# Nanobody design against ribosomal protein eL14

Target, large ribosomal subunit protein eL14: MAIIEVGRICVKLSGREAGSKCVIVDIIDNNFVLVTGPKSISGVKRRRVNISHLEPTDKTVEIGKGASDQEVEAKLKEQGLVDFMKEKVKVKIPVI

Starting nanobody, numbered sequentially along the chain: QVQLQESGGGLVQPGGSLRLSCAASGFTISSSNMYWVRQAPEKGLEWVSVIFSHGGEIYYADSVKGRFTVSRDNAKNTLYLQMNSLKPEDAAQYYCAKINTLSPHELELVRGQGTQVTVSS

Computed backbone of the complex, before any changes:
């Protein structure tokens, strides 16, 4: 019952893309996943991301391991998730 | 009301160990994704590790992998960070944290006051 899986939609917590949503398309190792928005949808480029920088959502996309950006986009459209992916999330970090 | 209280920081020599504790109240830690984050003076906030809620999957930043271990004691509602082989680069204020969903468009990191870890010879 793993929450980190292919197809999981996550919110990025850090970096330039903080608050943007992405889809896990591959599990690289114990700490890294390959994600994509795709860039055309949420602005997140296909890249490796450390899992500790992600907050998973309860939503998934029905894709296979290694799915292309085009395949991810098509499935997002089919499942009615494009607007969800485009909605930015404000991530409030208390000033330290 | 959600509260987190970190403890266990201190001064340690390089190569030493410390165990941090994070006592939680106002929520059940096993039903939240729990993070350890740290802040050093010359750096921004660094995300150190996460333990996800149900299932308890644990993931680490590259900088601490193999040296740090997260665990939780659900009966005591307490999160732990065992830090081994400490380096000067690990010196920081350490916070445990959870993410609160304020709205569909807003997340908030909730943290305690932190506990200071100092690594010096």
């Amino acid at each position: 019952m793993a929450i980190i899986e292919v197809g999981r939609i996550c919110v990025k917590l850090s970096g330039r893309e903080a608050g943007s949503k992405c889809v896990i398309v591959d599990i690289i190792d114990n700490n890294f996943v390959l994600v994509t928005g795709p860039k055309s949808i949420s602005g997140v480029k296909r890249r490796r991301v450390n899992i500790s920088h992600l907050e998973p959502t309860d939503k998934t996309v029905e894709i296979g391991k290694g799915a292309s950006d085009q395949e991810v986009e098509a499935k997002l459209k089919e499942q009615g998730l494009v607007d969800f992916m485009k909605e930015k999330v404000k991530v409030k970090i208390p000033v330290i | 009301q959600v509260q987190l209280q970190e403890s266990g920081g201190g001064l340690v020599q390089p190569g030493g160990s410390l165990r941090l504790s994070c006592a939680a109240s106002g929520f059940t830690i096993s039903s939240s994704n729990m993070y350890w984050v740290r802040q050093a003076p010359e750096k921004g906030l660094e995300w150190v590790s996460v333990i996800f809620s149900h299932g308890g999957e644990i993931y680490y930043a590259d900088s601490v992998k193999g040296r740090f271990t997260v665990s939780r004691d659900n009966a005591k509602n307490t999160l732990y960070l065992q830090m081994n082989s400490l380096k000067p680069e690990d010196a920081a204020q350490y916070y445990c944290a959870k993410i609160n969903t304020l709205s569909p468009h807003e997340l908030e990191l909730v943290r305690g006051q932190g506990t200071q870890v100092t690594v010096s010879s």

All structures and binding outcomes here are computed predictions, not measurements.

Design 1. With Val50Trp and Glu106Met, predicted affinity falls below that of the starting nanobody, the first template. In CDR2, Trp50 rests on target Ser52 as valine did. In CDR3, Met106 gives up a salt bridge to target Lys92 and lies against Lys90. Binder Glu57 gains a hydrogen bond, but Tyr35 loses one, and both Tyr35 and Trp47 leave target Leu13. Either the lost charge pair or the added bulk could be responsible.

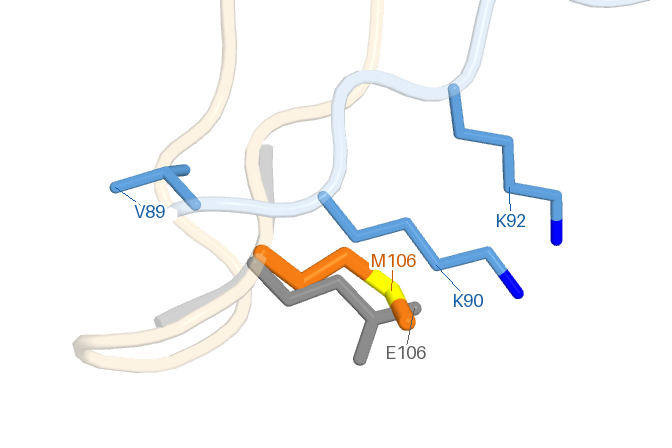
Glu106Met beside target Val89, Lys90 and Lys92, with the old side chain gray, the new one orange and target residues blue. Only one of the repeated predictions is pictured each time, with dashes for its possible hydrogen bonds; the description keeps to bonds found in a majority of the models.

Design 2. If the binder takes on Tyr35Trp and Phe52Ile, its engagement is predicted to be impaired. In CDR1, Trp35 still meets target Leu13 but trades hydrogen bonds to Glu55 and the Leu54 backbone for one to the Ser52 backbone. In CDR2, Phe52 covers target Ile3, Ile4, Ile51 and Pro56, whereas isoleucine only grazes Ile4, probably leaving this hydrophobic patch underfilled.

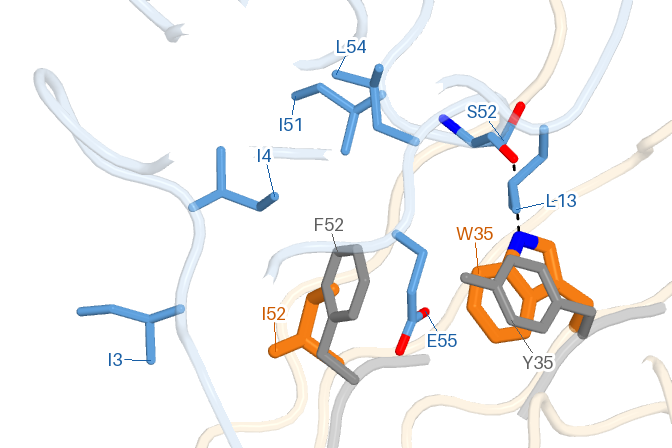
Tyr35Trp and Phe52Ile with target Ile3, Ile4, Leu13, Ser52 and Glu55.

Design 3. The His105Phe variant is judged equivalent to the template in modelled binding. Either ring at this CDR3 position leans on target Glu87, and the main-chain hydrogen bond to target Lys90 persists, suggesting that histidine's polarity matters little.

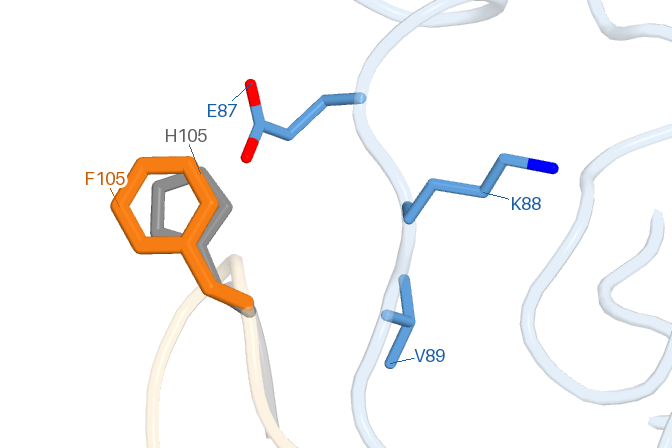
His105Phe near target Glu87, Lys88 and Val89.

Design 4. I read Val50Thr with His105Glu as a large predicted loss for binding. No reliable complex emerges, so the new contacts are unknown. Glu105 would bring a negative charge beside target Glu87, and repulsion could explain why it fares differently from phenylalanine, though the more polar Thr50 near target Ser52 may contribute.

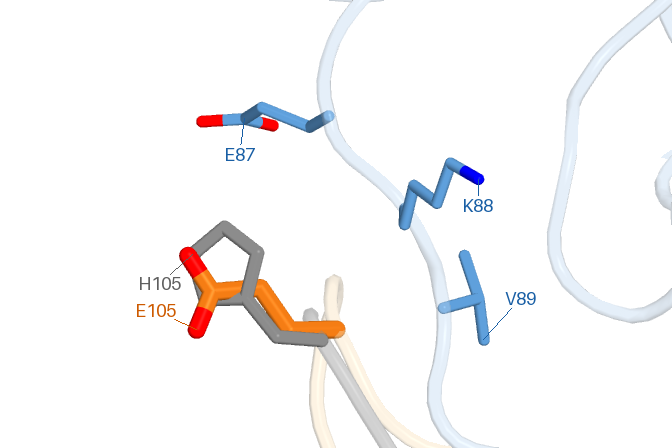
His105Glu near target Glu87, Lys88 and Val89.

Design 5. When Gly55Arg and Ile58Lys are introduced into CDR2, the modelled complex is tighter. Arg55 reaches target Met1, where glycine had no lasting contact, while position 58 makes no stable contact before or after. The longer reach plausibly helps, but neither change is tested alone. Both enter the template.

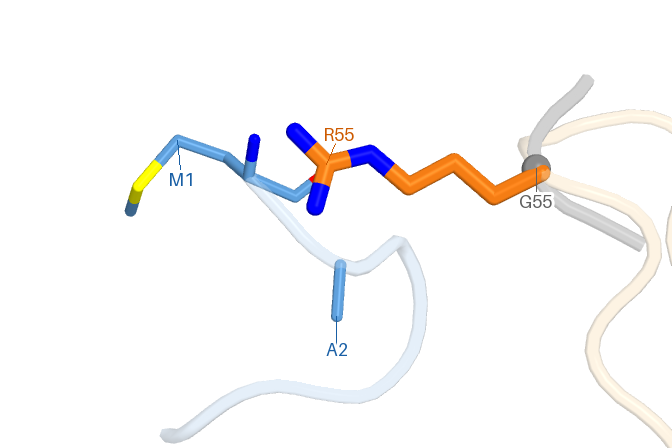
Gly55Arg with target Met1 and Ala2.

Design 6. The interaction made by the Asn33Lys and Glu106Tyr variant loses predicted strength against the template. In CDR1, Lys33 turns a hydrogen bond with target Glu55 into a salt bridge and also bonds to the Leu54 backbone, while binder Tyr35 loses its bonds to both. Tyr106 stays against target Lys90 and Lys92 but cannot form glutamate's salt bridge. The new charge pair apparently fails to repay these losses.

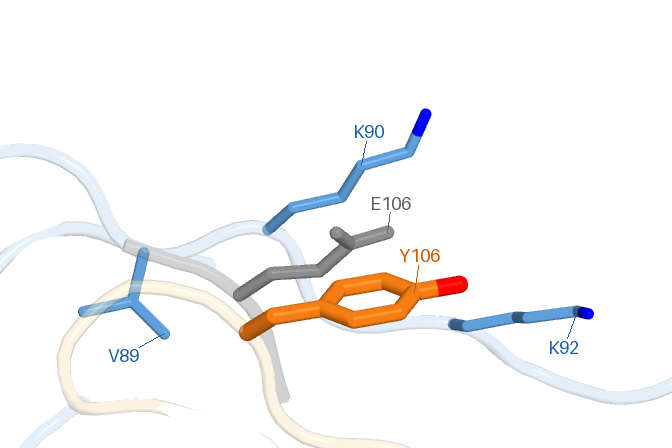
Glu106Tyr with target Val89, Lys90 and Lys92.

Design 7. Predicted affinity for Ile29Val is essentially unaltered. Neither side chain at this CDR1 position holds a contact with the target. Binder His54 and Leu107 lose their packing against target Met1 and Val11, respectively, at no evident cost, and the template keeps isoleucine.

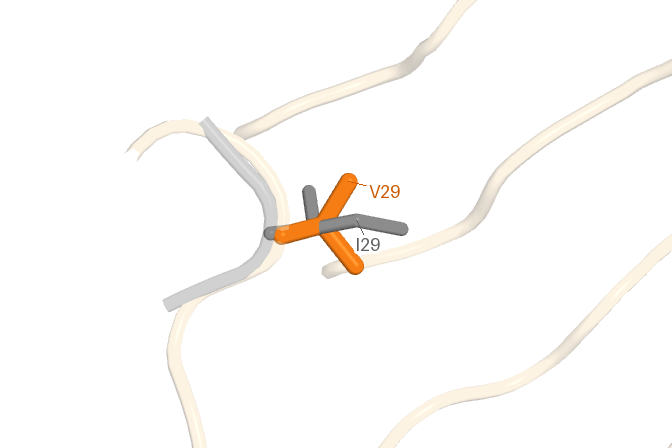
Ile29Val, with no target residue close enough to draw.

Design 8. With Tyr35Leu and Phe52Ile, engagement is expected to be severely impaired. The binder cannot be placed with confidence. Leucine lacks the hydroxyl that bonds to target Glu55, and isoleucine again removes the ring from the patch around target Ile4. Since design 2 shares Phe52Ile and suffers less, leucine seems a poorer fit than tryptophan at position 35.

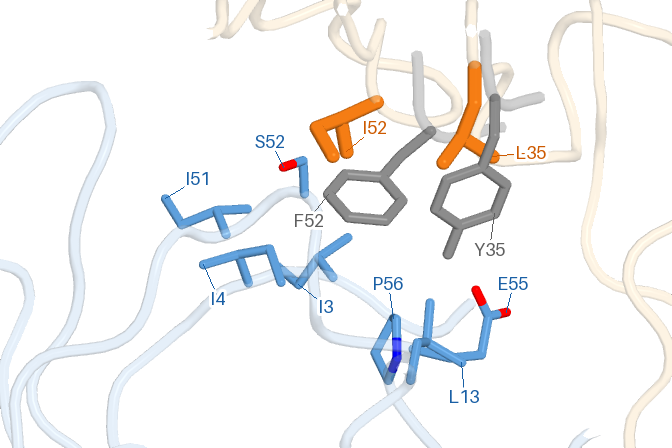
Tyr35Leu and Phe52Ile among target Ile3, Ile4, Leu13, Ile51, Glu55 and Pro56.

Design 9. Compared with the template, Leu109Asp is judged far worse in predicted binding. Leu109 in CDR3 pairs its backbone with target Lys92 and nestles against Ile93 and Pro94. The variant has no dependable binding geometry, probably because a carboxylate is costly to bury against these nonpolar residues.

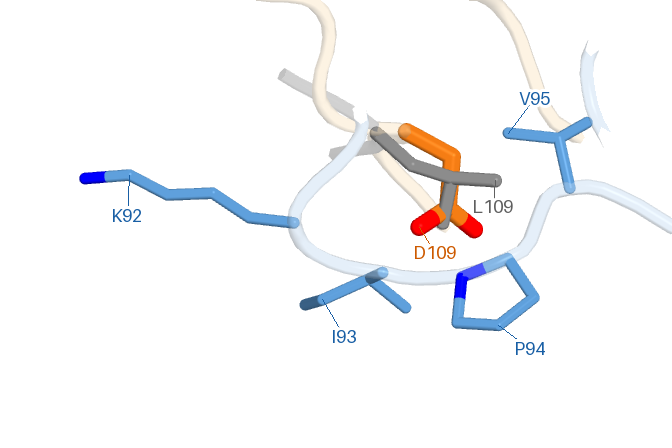
Leu109Asp beside target Lys92, Ile93, Pro94 and Val95.

Design 10. His54Tyr with Tyr59Trp amounts to a heavy loss in computed binding. In the template's CDR2, His54 contacts the target's first three residues and bonds to the Met1 backbone, while Tyr59 fits against target Ile4, Asn30 and Ile51. Larger rings may crowd these sites, but the modelled complex is too uncertain to show it.

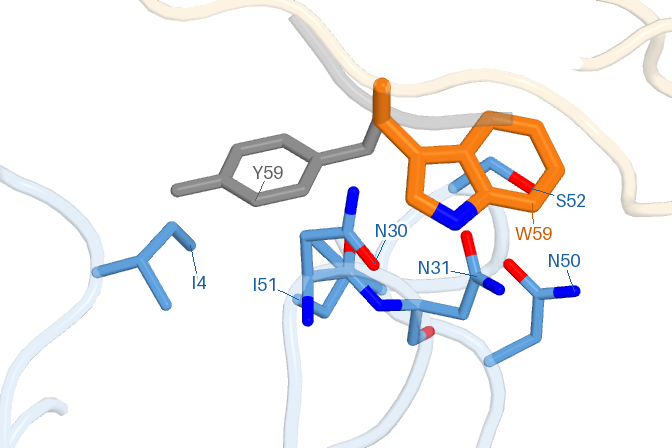
Tyr59Trp with target Ile4, Asn30, Asn31, Asn50, Ile51 and Ser52.

Design 11. When Asn33His is introduced, the complex is predicted to be tighter. Histidine gives up asparagine's hydrogen bond to target Glu55 and settles against Pro56, while binder His54 lets go of target Met1 and Ala2. Packing a ring against proline seems worth more than the lost contacts. His33 joins the template.

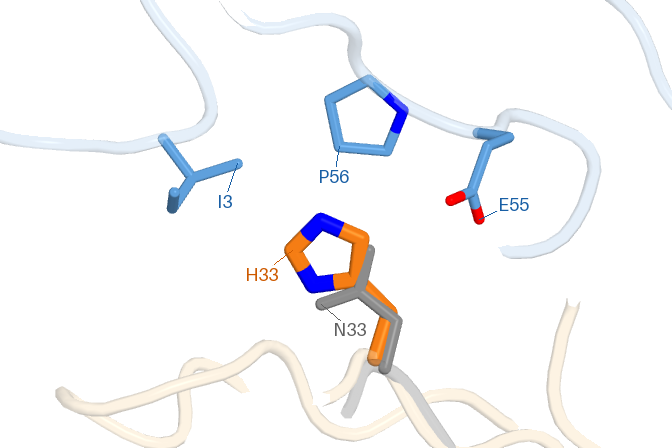
Asn33His near target Ile3, Glu55 and Pro56.

Design 12. The Glu57Ile and Pro104His variant loses much of the template's predicted binding strength. Glu57 in CDR2 only brushes target Ala2 and Ile3, as Pro104 in CDR3 does target Glu87 and Val89. The variant gives no trustworthy complex, and these faint contacts do not explain why. Proline may help hold the loop's shape.

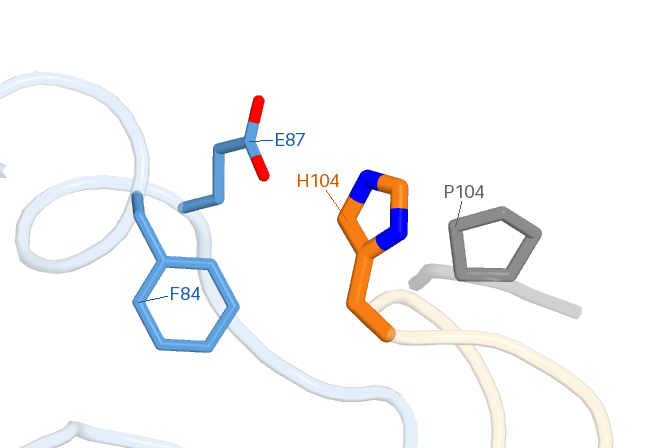
Pro104His with target Phe84 and Glu87.

Design 13. Predicted affinity for Phe52Tyr with Leu109Phe is badly compromised, and the binder's placement is unresolved. Tyrosine would add a hydroxyl at the nonpolar patch around target Ile4 and Ile51, and phenylalanine would add bulk at target Ile93 and Pro94. Either could spoil a close fit.

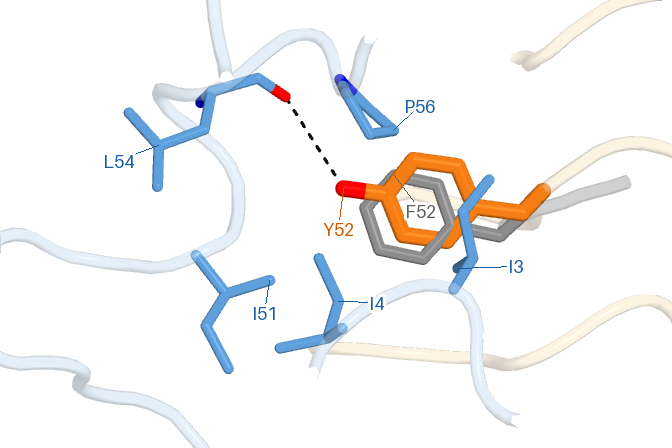
Phe52Tyr among target Ile3, Ile4, Ile51, Leu54 and Pro56.

Design 14. If the binder takes on Tyr35His and Ile99Asn, its engagement is expected to be greatly enhanced. His35 keeps a hydrogen bond to target Glu55 but drops tyrosine's contacts with Leu13 and Leu54. In CDR3, Asn99 only skims Glu55, against which isoleucine packed. Elsewhere, binder Trp47 gains target Ile93, binder Tyr59 gains target Ser52, and binder Val2 replaces Gln39 and Tyr95 against target Ile96. Compact polar residues may suit Glu55 and let the interface resettle, though their contributions cannot be separated. Both changes are carried forward.

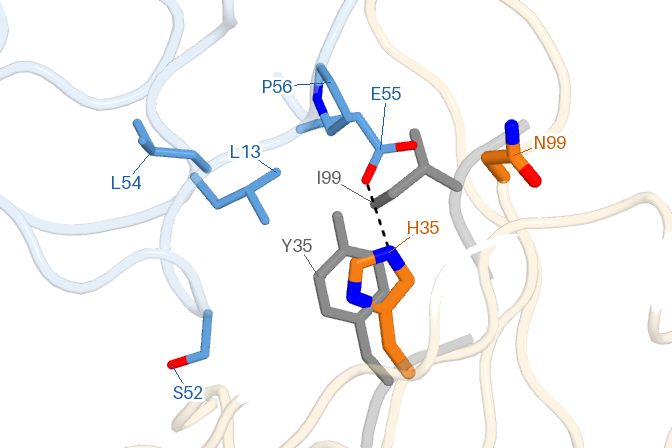
Tyr35His and Ile99Asn with target Leu13, Ser52, Leu54, Glu55 and Pro56.

Design 15. The Glu57Val and Asn99Arg variant is judged far worse than the template in modelled binding. Arg99 forms a salt bridge with target Glu55 and a hydrogen bond to the Pro56 backbone, but binder His33 comes off Pro56. Val57 loses glutamate's glancing contact with target Ile3. The contacts hardly explain so large a drop: arginine may displace His33, or Glu57, also replaced in design 12, may matter more than it appears to.

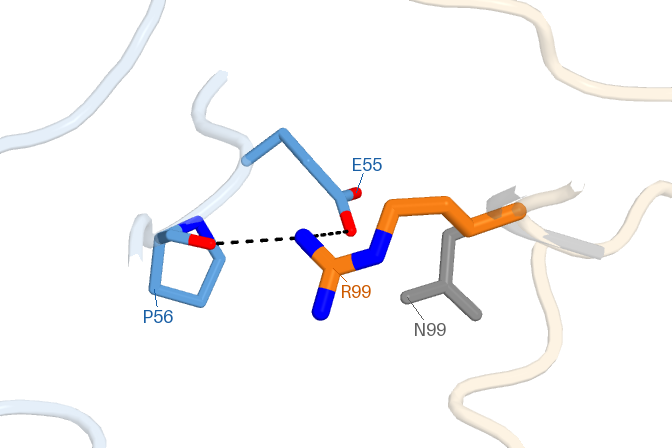
Asn99Arg beside target Glu55 and Pro56.

Design 16. As I see the prediction, Leu107Trp with Leu109Ala is a major loss for binding. Both leucines make main-chain hydrogen bonds to the target's Lys90–Lys92 strand, and Leu107 also lies against target Val11 and Glu55. No convincing complex forms. An oversized side chain at 107 or an undersized one at 109 may unseat this pairing.

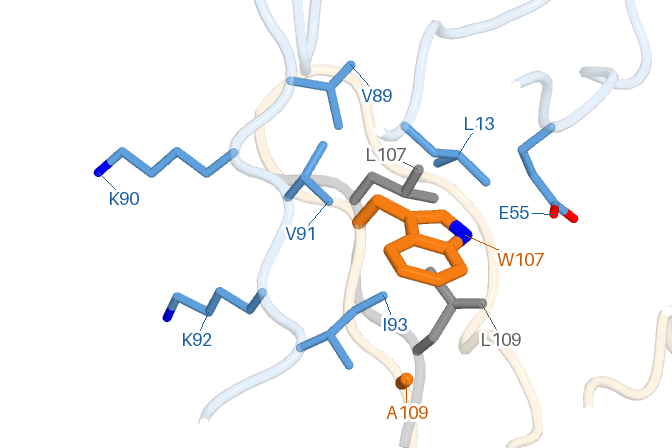
Leu107Trp and Leu109Ala with target Glu55 and Val89 through Ile93.

Design 17. When Glu108Tyr and Leu109Asp are introduced, the complex is predicted to be much weaker. In the template, Glu108 rests on target Pro94 and Leu109 pairs with the target Lys92 backbone; the new contacts cannot be assigned. Leu109Asp alone is very damaging in design 9, so it may suffice here, leaving the effect of Tyr108 unknown.

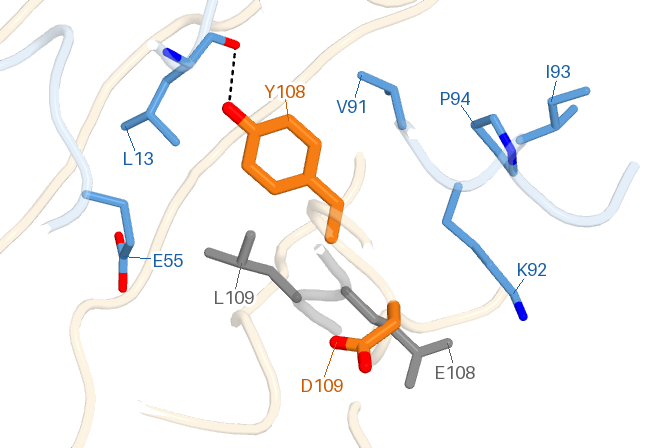
Glu108Tyr and Leu109Asp with target Val91, Lys92, Ile93 and Pro94.

The best overall is design 14, which carries Asn33His, Tyr35His, Gly55Arg, Ile58Lys and Ile99Asn. Its interface is confidently modelled, and it is predicted to bind far better than the starting nanobody.

Final sequence: QVQLQESGGGLVQPGGSLRLSCAASGFTISSSHMHWVRQAPEKGLEWVSVIFSHRGEKYYADSVKGRFTVSRDNAKNTLYLQMNSLKPEDAAQYYCAKNNTLSPHELELVRGQGTQVTVSS

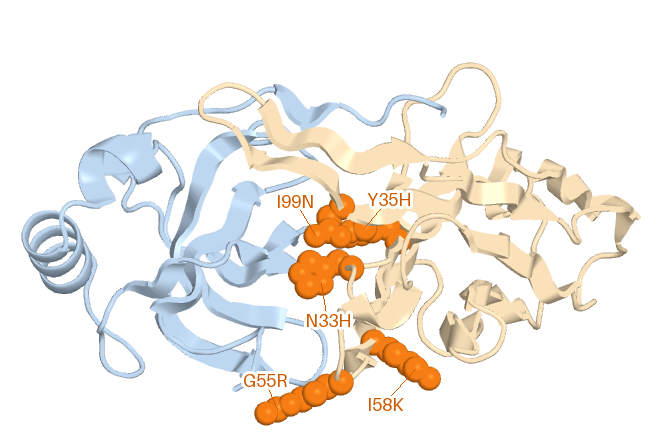
The final complex, with the target pale blue, the binder pale orange and side chains that differ from the start as orange spheres.

The predictions favor a binder whose CDR3 runs along the target's Lys90–Lys92 strand, pairing through the backbone at positions 105, 107 and 109. They support keeping leucine at 107 and 109, and glutamate at 106 opposite target Lys92. Position 105 accepts histidine or phenylalanine. The framework, left unchanged, extends the interface: binder Tyr60 and Asp62 bond to target Asn31 and Asn50, and binder Arg111 follows the target's Ile93–Ile96 tail.

In CDR2, the preferred residues are Phe52 and Tyr59 over the hydrophobic patch around target Ile4 and Ile51, with Arg55, introduced alongside Lys58, reaching target Met1. Around target Glu55 and Pro56, the predictions favor modestly sized polar side chains: His33 for packing, His35 for a hydrogen bond and Asn99 close by.

The clearest thing to avoid is aspartate at 109. The other cautions come from paired changes and are less certain: replacing Phe52, Glu57 or Pro104, enlarging residues 50, 54, 59, 107 or 109, and placing an acid at 105. Long basic side chains at 33 or 99 deserve the same care, since both form a salt bridge with target Glu55 in designs predicted to bind more weakly.